# A minibinder across the strands of a GntR family regulator

The starting design was a 94-residue minibinder modelled against a GntR family transcriptional regulator from Micrococcaceae, possibly a single domain of that protein. Every structure and binding change described here was a computational prediction, with no experimental observation behind it.

Target sequence: MVPPAITTVPSSMTAPPGWPVTRRPRLANGAPVSVDESWLPPHLLPDLLSSDLTGSLYRALGAAGHPVEQAEQTVEAAAASVETAALLGIAPGAPVLLFKRRSFTGTEEPGTPIEYAISTYRSDRYQVSMRLALG

Starting binder sequence: DPRLHVDASTLPAALVSVAFYVVDVGDFAEGTGRVRLVDRRTGERYRVRLRIRRERRDGRPSLRLDLVVRRESDDRVVLRATVTVSADDLDAFQ

Structure prediction before any mutation:
Amino acid sequence: MVPPAITTVPSSMTAPPGWPVTRRPRLANGAPVSVDESWLPPHLLPDLLSSDLTGSLYRALGAAGHPVEQAEQTVEAAAASVETAALLGIAPGAPVLLFKRRSFTGTEEPGTPIEYAISTYRSDRYQVSMRLALG
Amino acid sequence: DPRLHVDASTLPAALVSVAFYVVDVGDFAEGTGRVRLVDRRTGERYRVRLRIRRERRDGRPSLRLDLVVRRESDDRVVLRATVTVSADDLDAFQ
Repeated sequence: MVPPAITTVPSSMTAPPGWPVTRRPRLANGAPVSVDESWLPPHLLPDLLSSDLTGSLYRALGAAGHPVEQAEQTVEAAAASVETAALLGIAPGAPVLLFKRRSFTGTEEPGTPIEYAISTYRSDRYQVSMRLALG
Repeated sequence: DPRLHVDASTLPAALVSVAFYVVDVGDFAEGTGRVRLVDRRTGERYRVRLRIRRERRDGRPSLRLDLVVRRESDDRVVLRATVTVSADDLDAFQ
């Protein structure tokens, strides 16, 4: 008897192979509250890395002829990775919200991919509130 | 006007995704913006008009979005919302 080895593909979506990444923490009152991770196609990167990194990535993409015209986005709760926890100054495994996004130029389906992004938010320091009125 | 696809099942949940899209993208300067919203769980399509302000509330940086949501199928306003995203309100409860 040889049991089959069941090799599961990781359940999380992963960054496109070969795409370089930038990681940028965001601060509130001097403390990191989120981390933005952005994977970009390699052929776009030289022009984008010469851009002001504090400015809008999406404005730079648009100026280069790759406007974001479509995106898909999911939100999930997760345990902070060791790398993300270090950037946020929290314990590895602490609860975070992950917003994963794929961005595309073009209006066809599928569009042309131009970014994969993960935005990770500390759940203990970040708040969304809403006031709602039905139409 | 970008088309944003989400998997939300309810409109208020989809608006959380819209709010964080605005935060994450950073392209939406103060003023008005528009997003086409598609919820893949329900098949519903909406046009969302946003009015965006950055403000400080008791010293805390916040992003305020005033939203008007129209359903595409009948062109009726189905929801108005004010959404606030802030980063440090948790310390107020110590």

The binder paired with two target strands through backbone hydrogen bonds. Its first strand ran along target Glu69 to Gln73, and its fifth along target Gln127 to Gly135. Between them, the binder's helix laid Val16 and Phe20 on a hydrophobic patch formed by target Phe99, Tyr121, Val128 and Met130. Each variant changed several binder residues at once and was compared with its parent, the best design up to that point.

## The helix and its adjoining loop

The first variant combined L15R, V23W, D27E and D88E. In the helix, Leu15 had grazed target Met130, and Val23 target Arg26 and Tyr121. In the loops, Asp27 had rested on target Tyr58 and Asp88 had brushed target Arg125. With the parent as the baseline, predicted affinity fell sharply. No reliable pose emerged. A charge beside methionine or an oversized tryptophan could have been responsible.

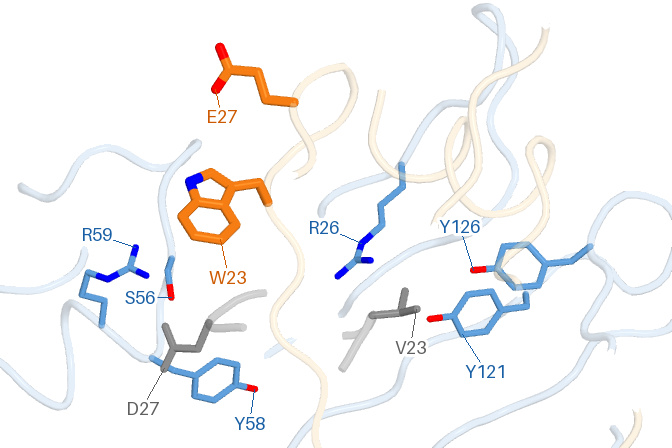
D27E and V23W, overlaid on the parent's pose near target Arg26, Tyr58 and Tyr121, with old side chains gray, new ones orange and target residues blue. Here and below, any dashes link polar atoms that lie close in one sampled model; the discussion ignores those that don't recur across predictions.

## The first strand and the acidic rim

R3N, R40Y, V77T and A87Y came next. Besides pairing backbones, Arg3 had hydrogen-bonded to target Gln70 and Thr107 and formed a salt bridge with target Glu109. Arg40 had bridged to target Glu72, Val77 had skimmed target Gly135, and Ala87 had sat against target Tyr126. Judged against the parent, the modelled hold was far looser. The binder had no convincing placement, perhaps because two positive charges facing glutamates were gone.

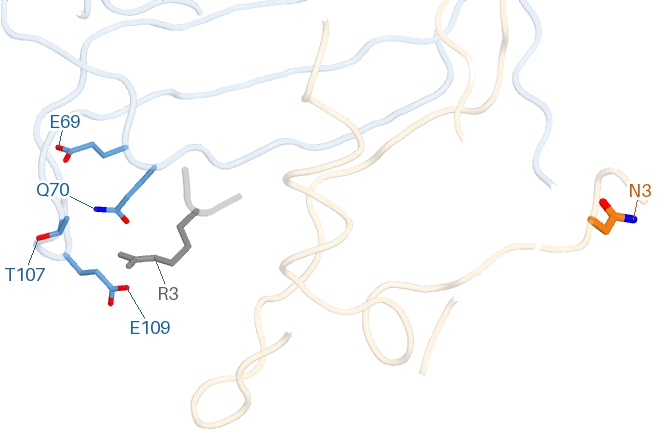
R3N, overlaid on the parent's pose beside target Glu69, Gln70, Thr107 and Glu109.

Another variant made the same two arginines acidic, with R3D and R40D, and added L4V where leucine had packed on target Ala71. The model indicated a greatly weakened interface and settled on no clear pose. Aspartates would probably be repelled by the glutamates that had attracted the arginines.

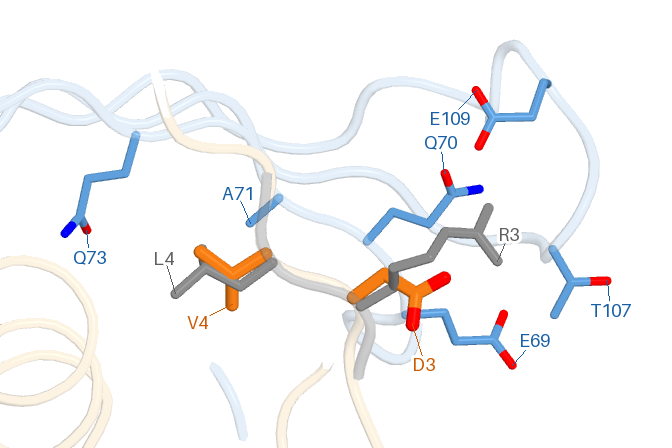
R3D and L4V near target Glu69, Ala71 and Glu109.

R3E and R40A revisited those salt bridges, alongside A87L next to target Tyr126 and R56M at a position without steady contact. With these changes included, the binder was expected to fall far short of the parent. Its placement was again uncertain. The rim appeared to favor positive charge, although Arg3 was never changed without Arg40.

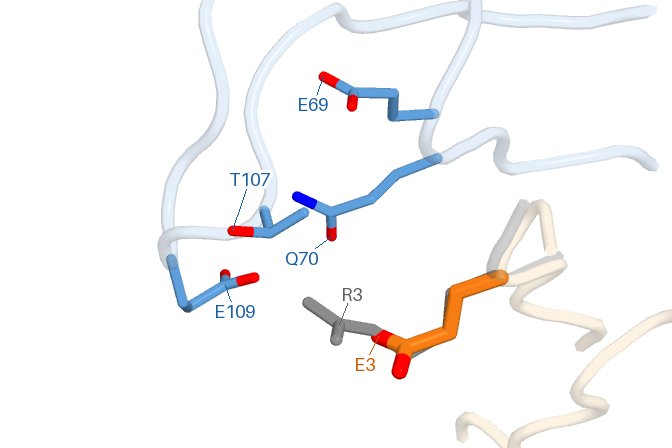
R3E beside target Glu69, Gln70 and Glu109.

## The margins of the interface

D7S, V25Y and D91E altered a light contact with target Gln73 and Thr74, a helix residue packed on target Tyr58, and a loop residue with no lasting partner, respectively. The predicted effect on affinity was strongly detrimental. Tyr25 reached target Val68 as well as Tyr58, and binder Asp27 gained a salt bridge to target Arg59. However, Ser7 made no steady contact and binder Arg3 lost its bond to target Thr107. These small shifts did not explain so large a drop.

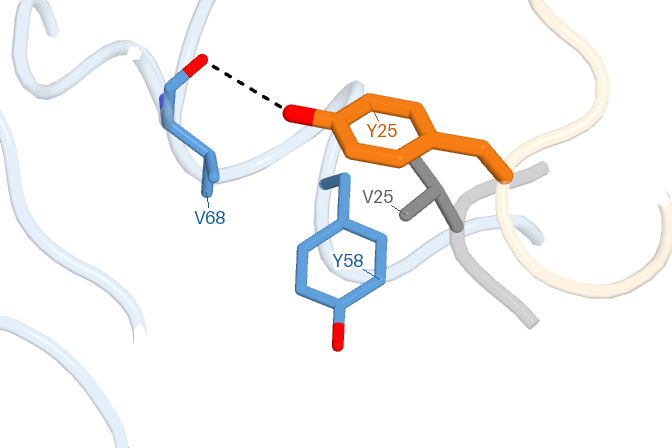
V25Y beside target Tyr58 and Val68.

L4P, A87L and D89N changed the residues resting on target Ala71 and Tyr126, plus a loop aspartate without steady contact. Relative to the parent, computed affinity was much lower, and no dependable pose was found. Proline lacks a backbone NH and tends to distort strands. Crowding at binder position 87 was also possible, since every variant that enlarged it lost its pose.

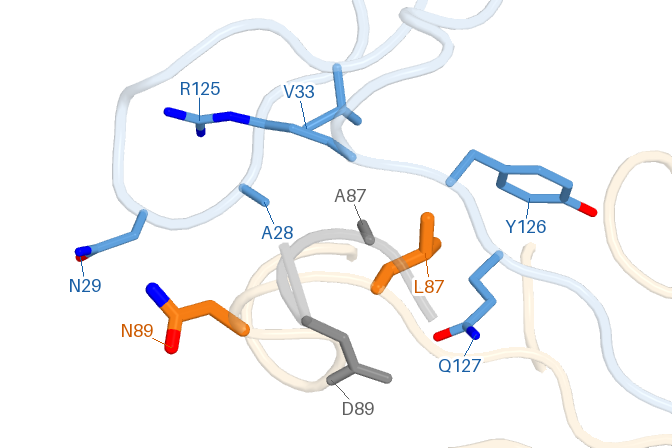
A87L and D89N near target Asn29, Arg125 and Tyr126.

In the variant with L15M, G26A and D91Q, Leu15 had only grazed target Met130, Gly26 had brushed target Ser56, and Asp91 had no regular partner. Its predicted grip was looser than the parent's. Met15 remained marginal, and neither Ala26 nor Gln91 engaged the target. Salt bridges appeared from binder Asp27 and Arg45 to target Arg59 and Glu109, so the contacts left the decline unexplained.

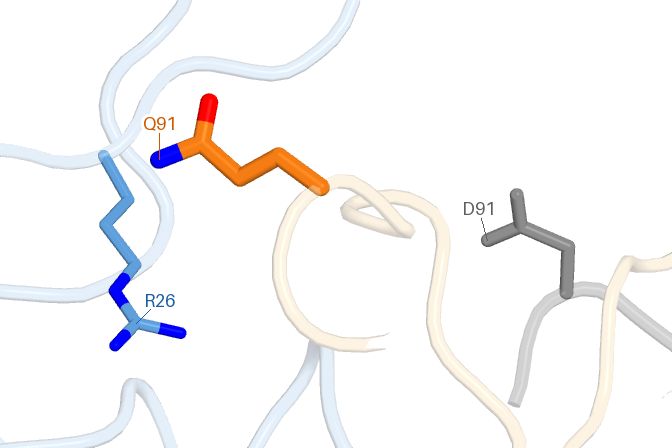
D91Q near target Arg26, with the parent overlaid on the variant's pose.

## The hydrophobic patch and the strands beside it

P2K, F20M and R40A replaced a proline just touching target Val68 and Glu69, the phenylalanine on target Phe99, Tyr121 and Val128, and the arginine paired with target Glu72. According to the model, the interface weakened. Lys2 bonded to the backbone of target Val68, but Met20 no longer reached target Val128 and Ala40 lost the salt bridge. Methionine probably filled the patch less well than a ring. The pose survived, suggesting that losing Arg40 had not by itself dislodged the earlier variants.

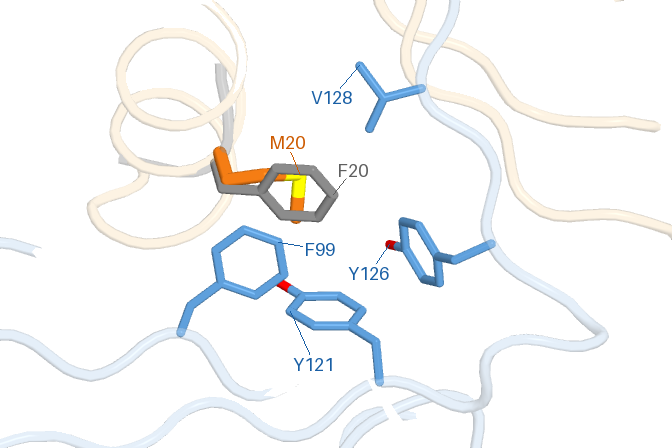
F20M against target Phe99, Tyr121, Tyr126 and Val128.

P12T, L79M, A81S and L90K mainly concerned the area around target Leu132. Pro12 had packed on it, Leu79 on both it and target Leu134, and Ala81 had lain lightly against it, while Leu90 had no steady contact. Carrying these changes, the binder was predicted to underperform the parent badly. No trustworthy pose remained. Two new hydroxyl groups may have suited this nonpolar spot poorly.

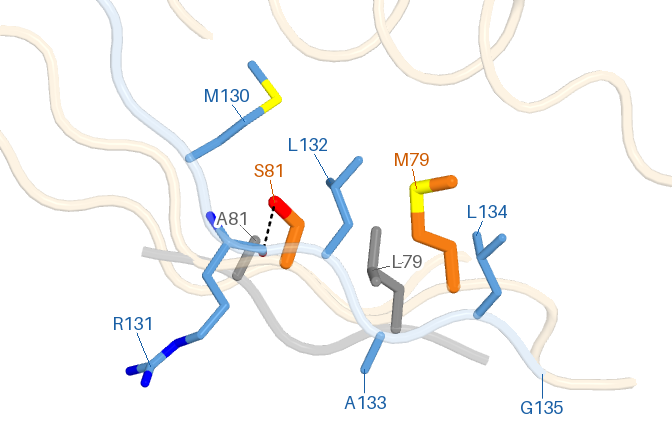
L79M and A81S along target Arg131, Leu132 and Leu134.

P2T, L4F and S17D changed the proline near target Val68, the leucine on target Ala71, and a helix serine with a backbone hydrogen bond to target Gln73. The expected effect on affinity was severely unfavorable. Thr2 packed on target Gln70, and Phe4 and Asp17 kept their predecessors' contacts. Yet binder His5 lost its backbone pairing with target Gln73, and binder Arg40 its salt bridge. The bulkier ring may have pried the strands apart.

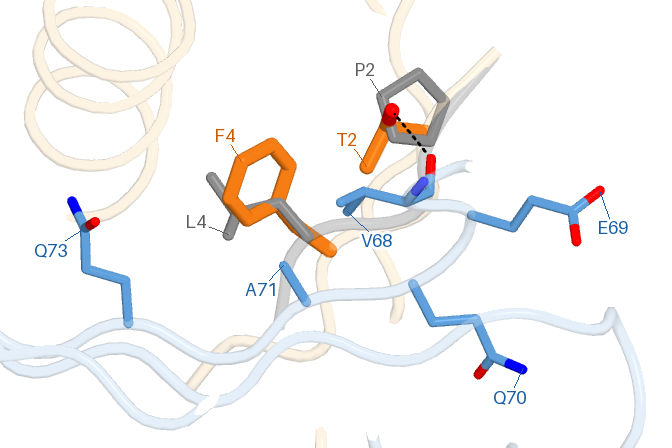
P2T and L4F along target Val68, Gln70, Ala71 and Gln73.

L4A, D7N, L15P and S86T spanned all three contact regions. Leu4 had packed on target Ala71, Asp7 and Leu15 had lightly met target Gln73 and Met130, respectively, and Ser86 had paired with the backbone of target Gln127. Predicted affinity dropped far below the parent's, with no well-defined pose. Proline may have disrupted the helix, while alanine offered less packing than leucine.

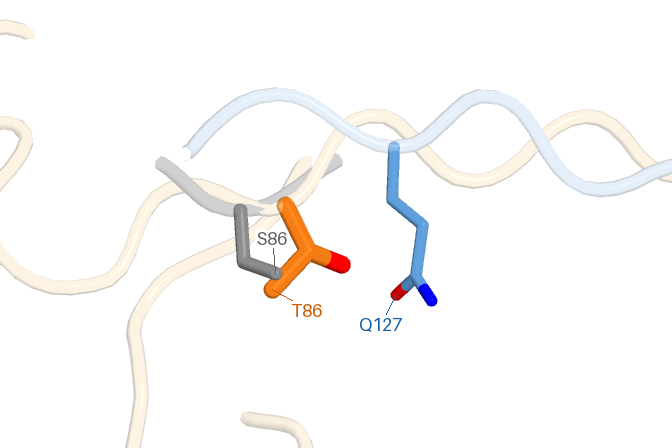
S86T beside target Gln127.

## The two paired edges

H5L, G26D, T84Y and L90Q were tried together. His5 had paired with target Ala71 and Gln73 and leaned on target Glu72, and Thr84 had paired with target Ser129. Gly26 had skimmed target Ser56, and Leu90 lacked a steady partner. Set against the parent, the computed hold was weaker. Both backbone pairings persisted, Asp26 only brushed target Arg59, and binder Arg3 lost its bond to target Thr107 while contacts formed elsewhere. Leucine may have been a poor neighbor for the glutamate, but no clear cause stood out.

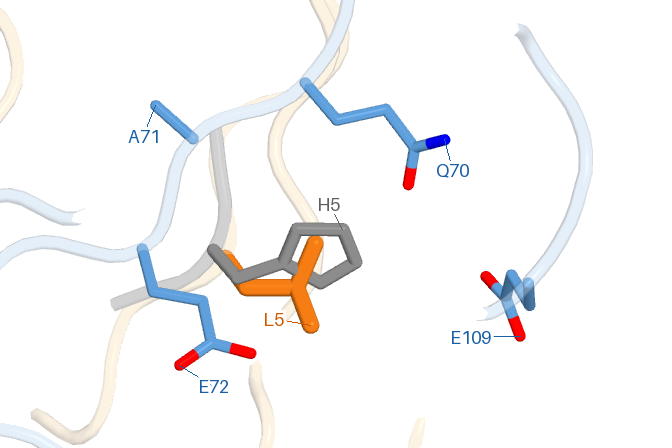
H5L near target Gln70, Ala71, Glu72 and Glu109.

P2I, V23L and T82I changed two slight contacts, Pro2 at target Val68 and Glu69 and Val23 at target Arg26 and Tyr121, along with a threonine backbone-paired to target Arg131. The model predicted a stronger interface, and this variant became the parent. Ile2 packed on target Val68, Glu69 and Gln70, Leu23 on target Tyr121, and Ile82 on target Arg131 while keeping the pairing. Moderate hydrophobic side chains seemed to fill space without crowding, and isoleucine suits strands. The gain belonged to the three changes jointly.

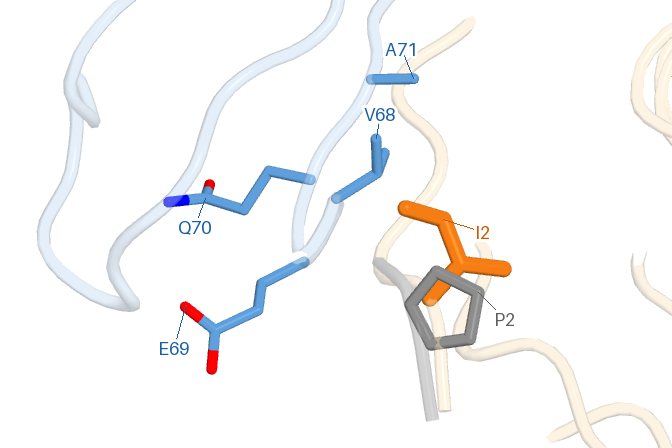
P2I against target Val68, Glu69, Gln70 and Ala71.

## The target face beneath the helix

D1E, V16A and V83K were made on the new parent. Asp1 had just reached target Glu69, Val16 had packed on target Phe99 and Met130, and Val83 on target Met130. With this set, the binder was expected to trail the parent by a wide margin. It had no credible pose, plausibly because one hydrophobic side chain shrank while a charge entered the same patch.

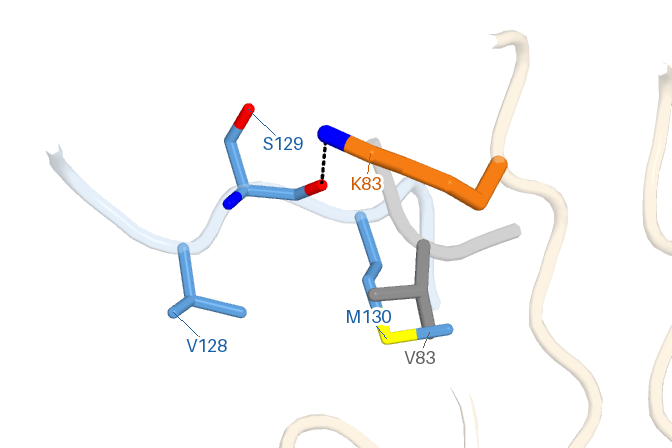
V83K beside target Val128, Ser129 and Met130.

H5R, D24N, L79R and V85I followed. His5 had lain against target Glu72 and bonded to target Gln70. Asp24 had formed a salt bridge with target Arg101 but sat close to the like charge of target Asp36. Leu79 had covered target Leu132 and Leu134, and Val85 had grazed target Val128 and its neighbors. The predicted effect on affinity was beneficial, and all four changes were carried forward.

Arg5 kept the strand pairing and bridged to target Glu72 and Glu109. Asn24 gave up the salt bridge but escaped the repulsion, hydrogen-bonding to target Gln73 and Tyr121. Ile85 packed on target Val128. Arg79 retained only target Leu132, and binder Val78 lost its pairing with target Gly135. Better charge matching and fuller packing probably outweighed those losses.

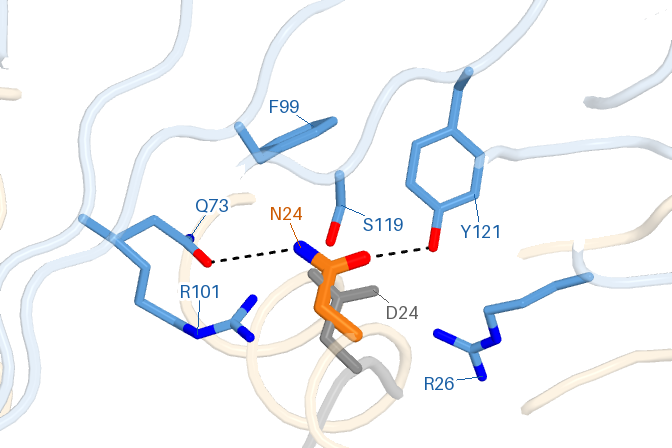
D24N among target Arg26, Gln73, Arg101, Ser119 and Tyr121.

This parent then received I2L, L4M, F20N and L90A. Ile2 had packed on target Val68 to Gln70, Leu4 on target Ala71, and Phe20 on target Phe99, Tyr121, Tyr126 and Val128. Leu90 had by now settled on target Ala31 and Arg125. Compared with the parent, modelled affinity decreased. Met4 added target Gln73, but Leu2 lost target Val68, Ala90 lost both partners, and binder Leu23 left target Tyr121. Asn20 hydrogen-bonded to the two tyrosines but, like methionine earlier, missed target Val128. Polar bonds apparently did not make up for the lost packing.

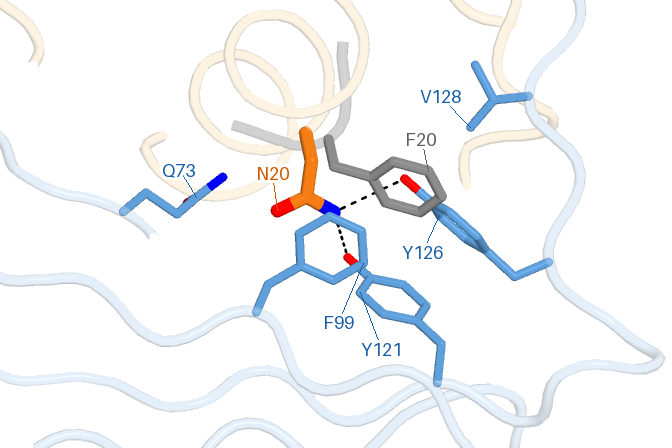
F20N among target Phe99, Tyr121, Tyr126 and Val128.

## The strand ends and outlying positions

I2L appeared again with S17A, R41V and R80K. Ile2 had covered target Val68 to Gln70, Ser17 and Arg80 had made backbone bonds to target Gln73 and Ala133, respectively, and Arg41 had brushed target Pro10. The predicted hold was much looser than the parent's. Both backbone bonds remained, but Val41 touched nothing steadily, Leu2 again missed target Val68, and binder Arg3 lost its hydrogen bonds to target Gln70 and Thr107. Isoleucine's branching may have seated the strand better, though the other changes could have contributed.

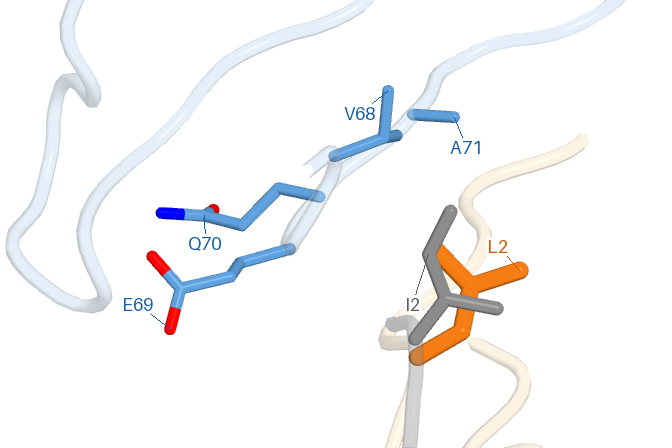
I2L beside target Val68, Glu69, Gln70 and Ala71.

A13L, F28L and Q94N changed one helix residue and two loop residues, none in steady contact with the target. The model indicated a weaker interface. The replacements made no steady contacts either, so any cause was presumably indirect, perhaps in the binder's own fold.

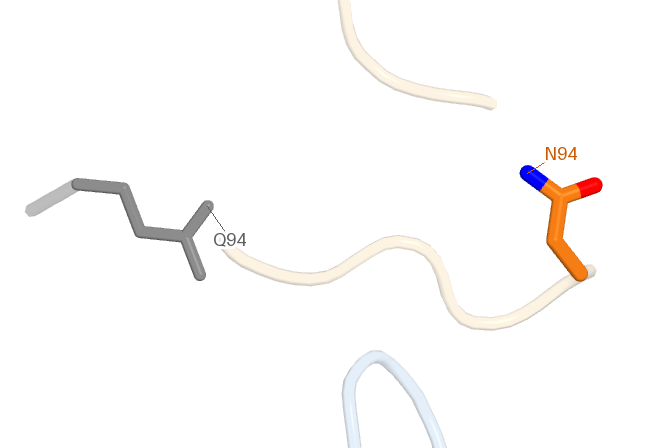
Q94N, with the parent overlaid on the variant's pose and no target residue near enough to draw.

## What the target asked of a binder

The best design overall carried P2I, H5R, V23L, D24N, L79R, T82I and V85I. It was predicted to bind far better than the starting design, with a confidently modelled interface.

Final binder sequence: DIRLRVDASTLPAALVSVAFYVLNVGDFAEGTGRVRLVDRRTGERYRVRLRIRRERRDGRPSLRLDLVVRRESDDRVVRRAIVTISADDLDAFQ

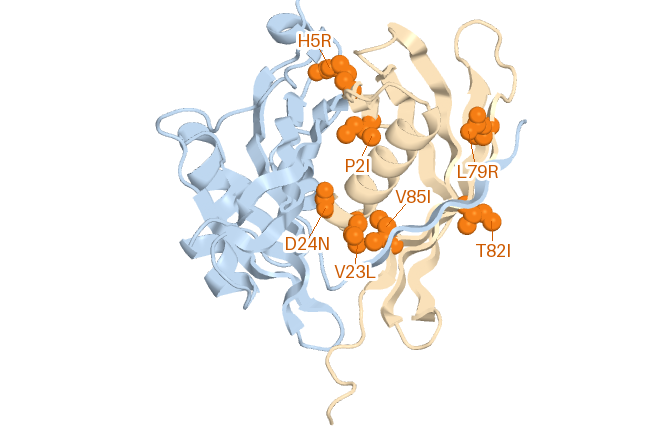
The final complex, with the target pale blue, the binder pale orange, and side chains that differ from the start as orange spheres.

Because changes always came in groups, the lessons for single positions were inferences. The predictions favored intact backbone pairing on both sides, through binder positions 3 and 5 and positions 80, 82, 84 and 86. Along the first strand they favored isoleucine at 2 and leucine at 4, with arginines at 3, 5 and nearby 40 facing the target's acidic rim. On the hydrophobic patch they favored the binder's aromatic Phe20 and aliphatic Val16, Leu23, Val83 and Ile85, with neutral Asn24 near the target's mixed charges.

They disfavored acidic residues facing the rim, charged or polar groups on the patch, proline within the paired strand or mid-helix, and added bulk at binder positions 4 and 87.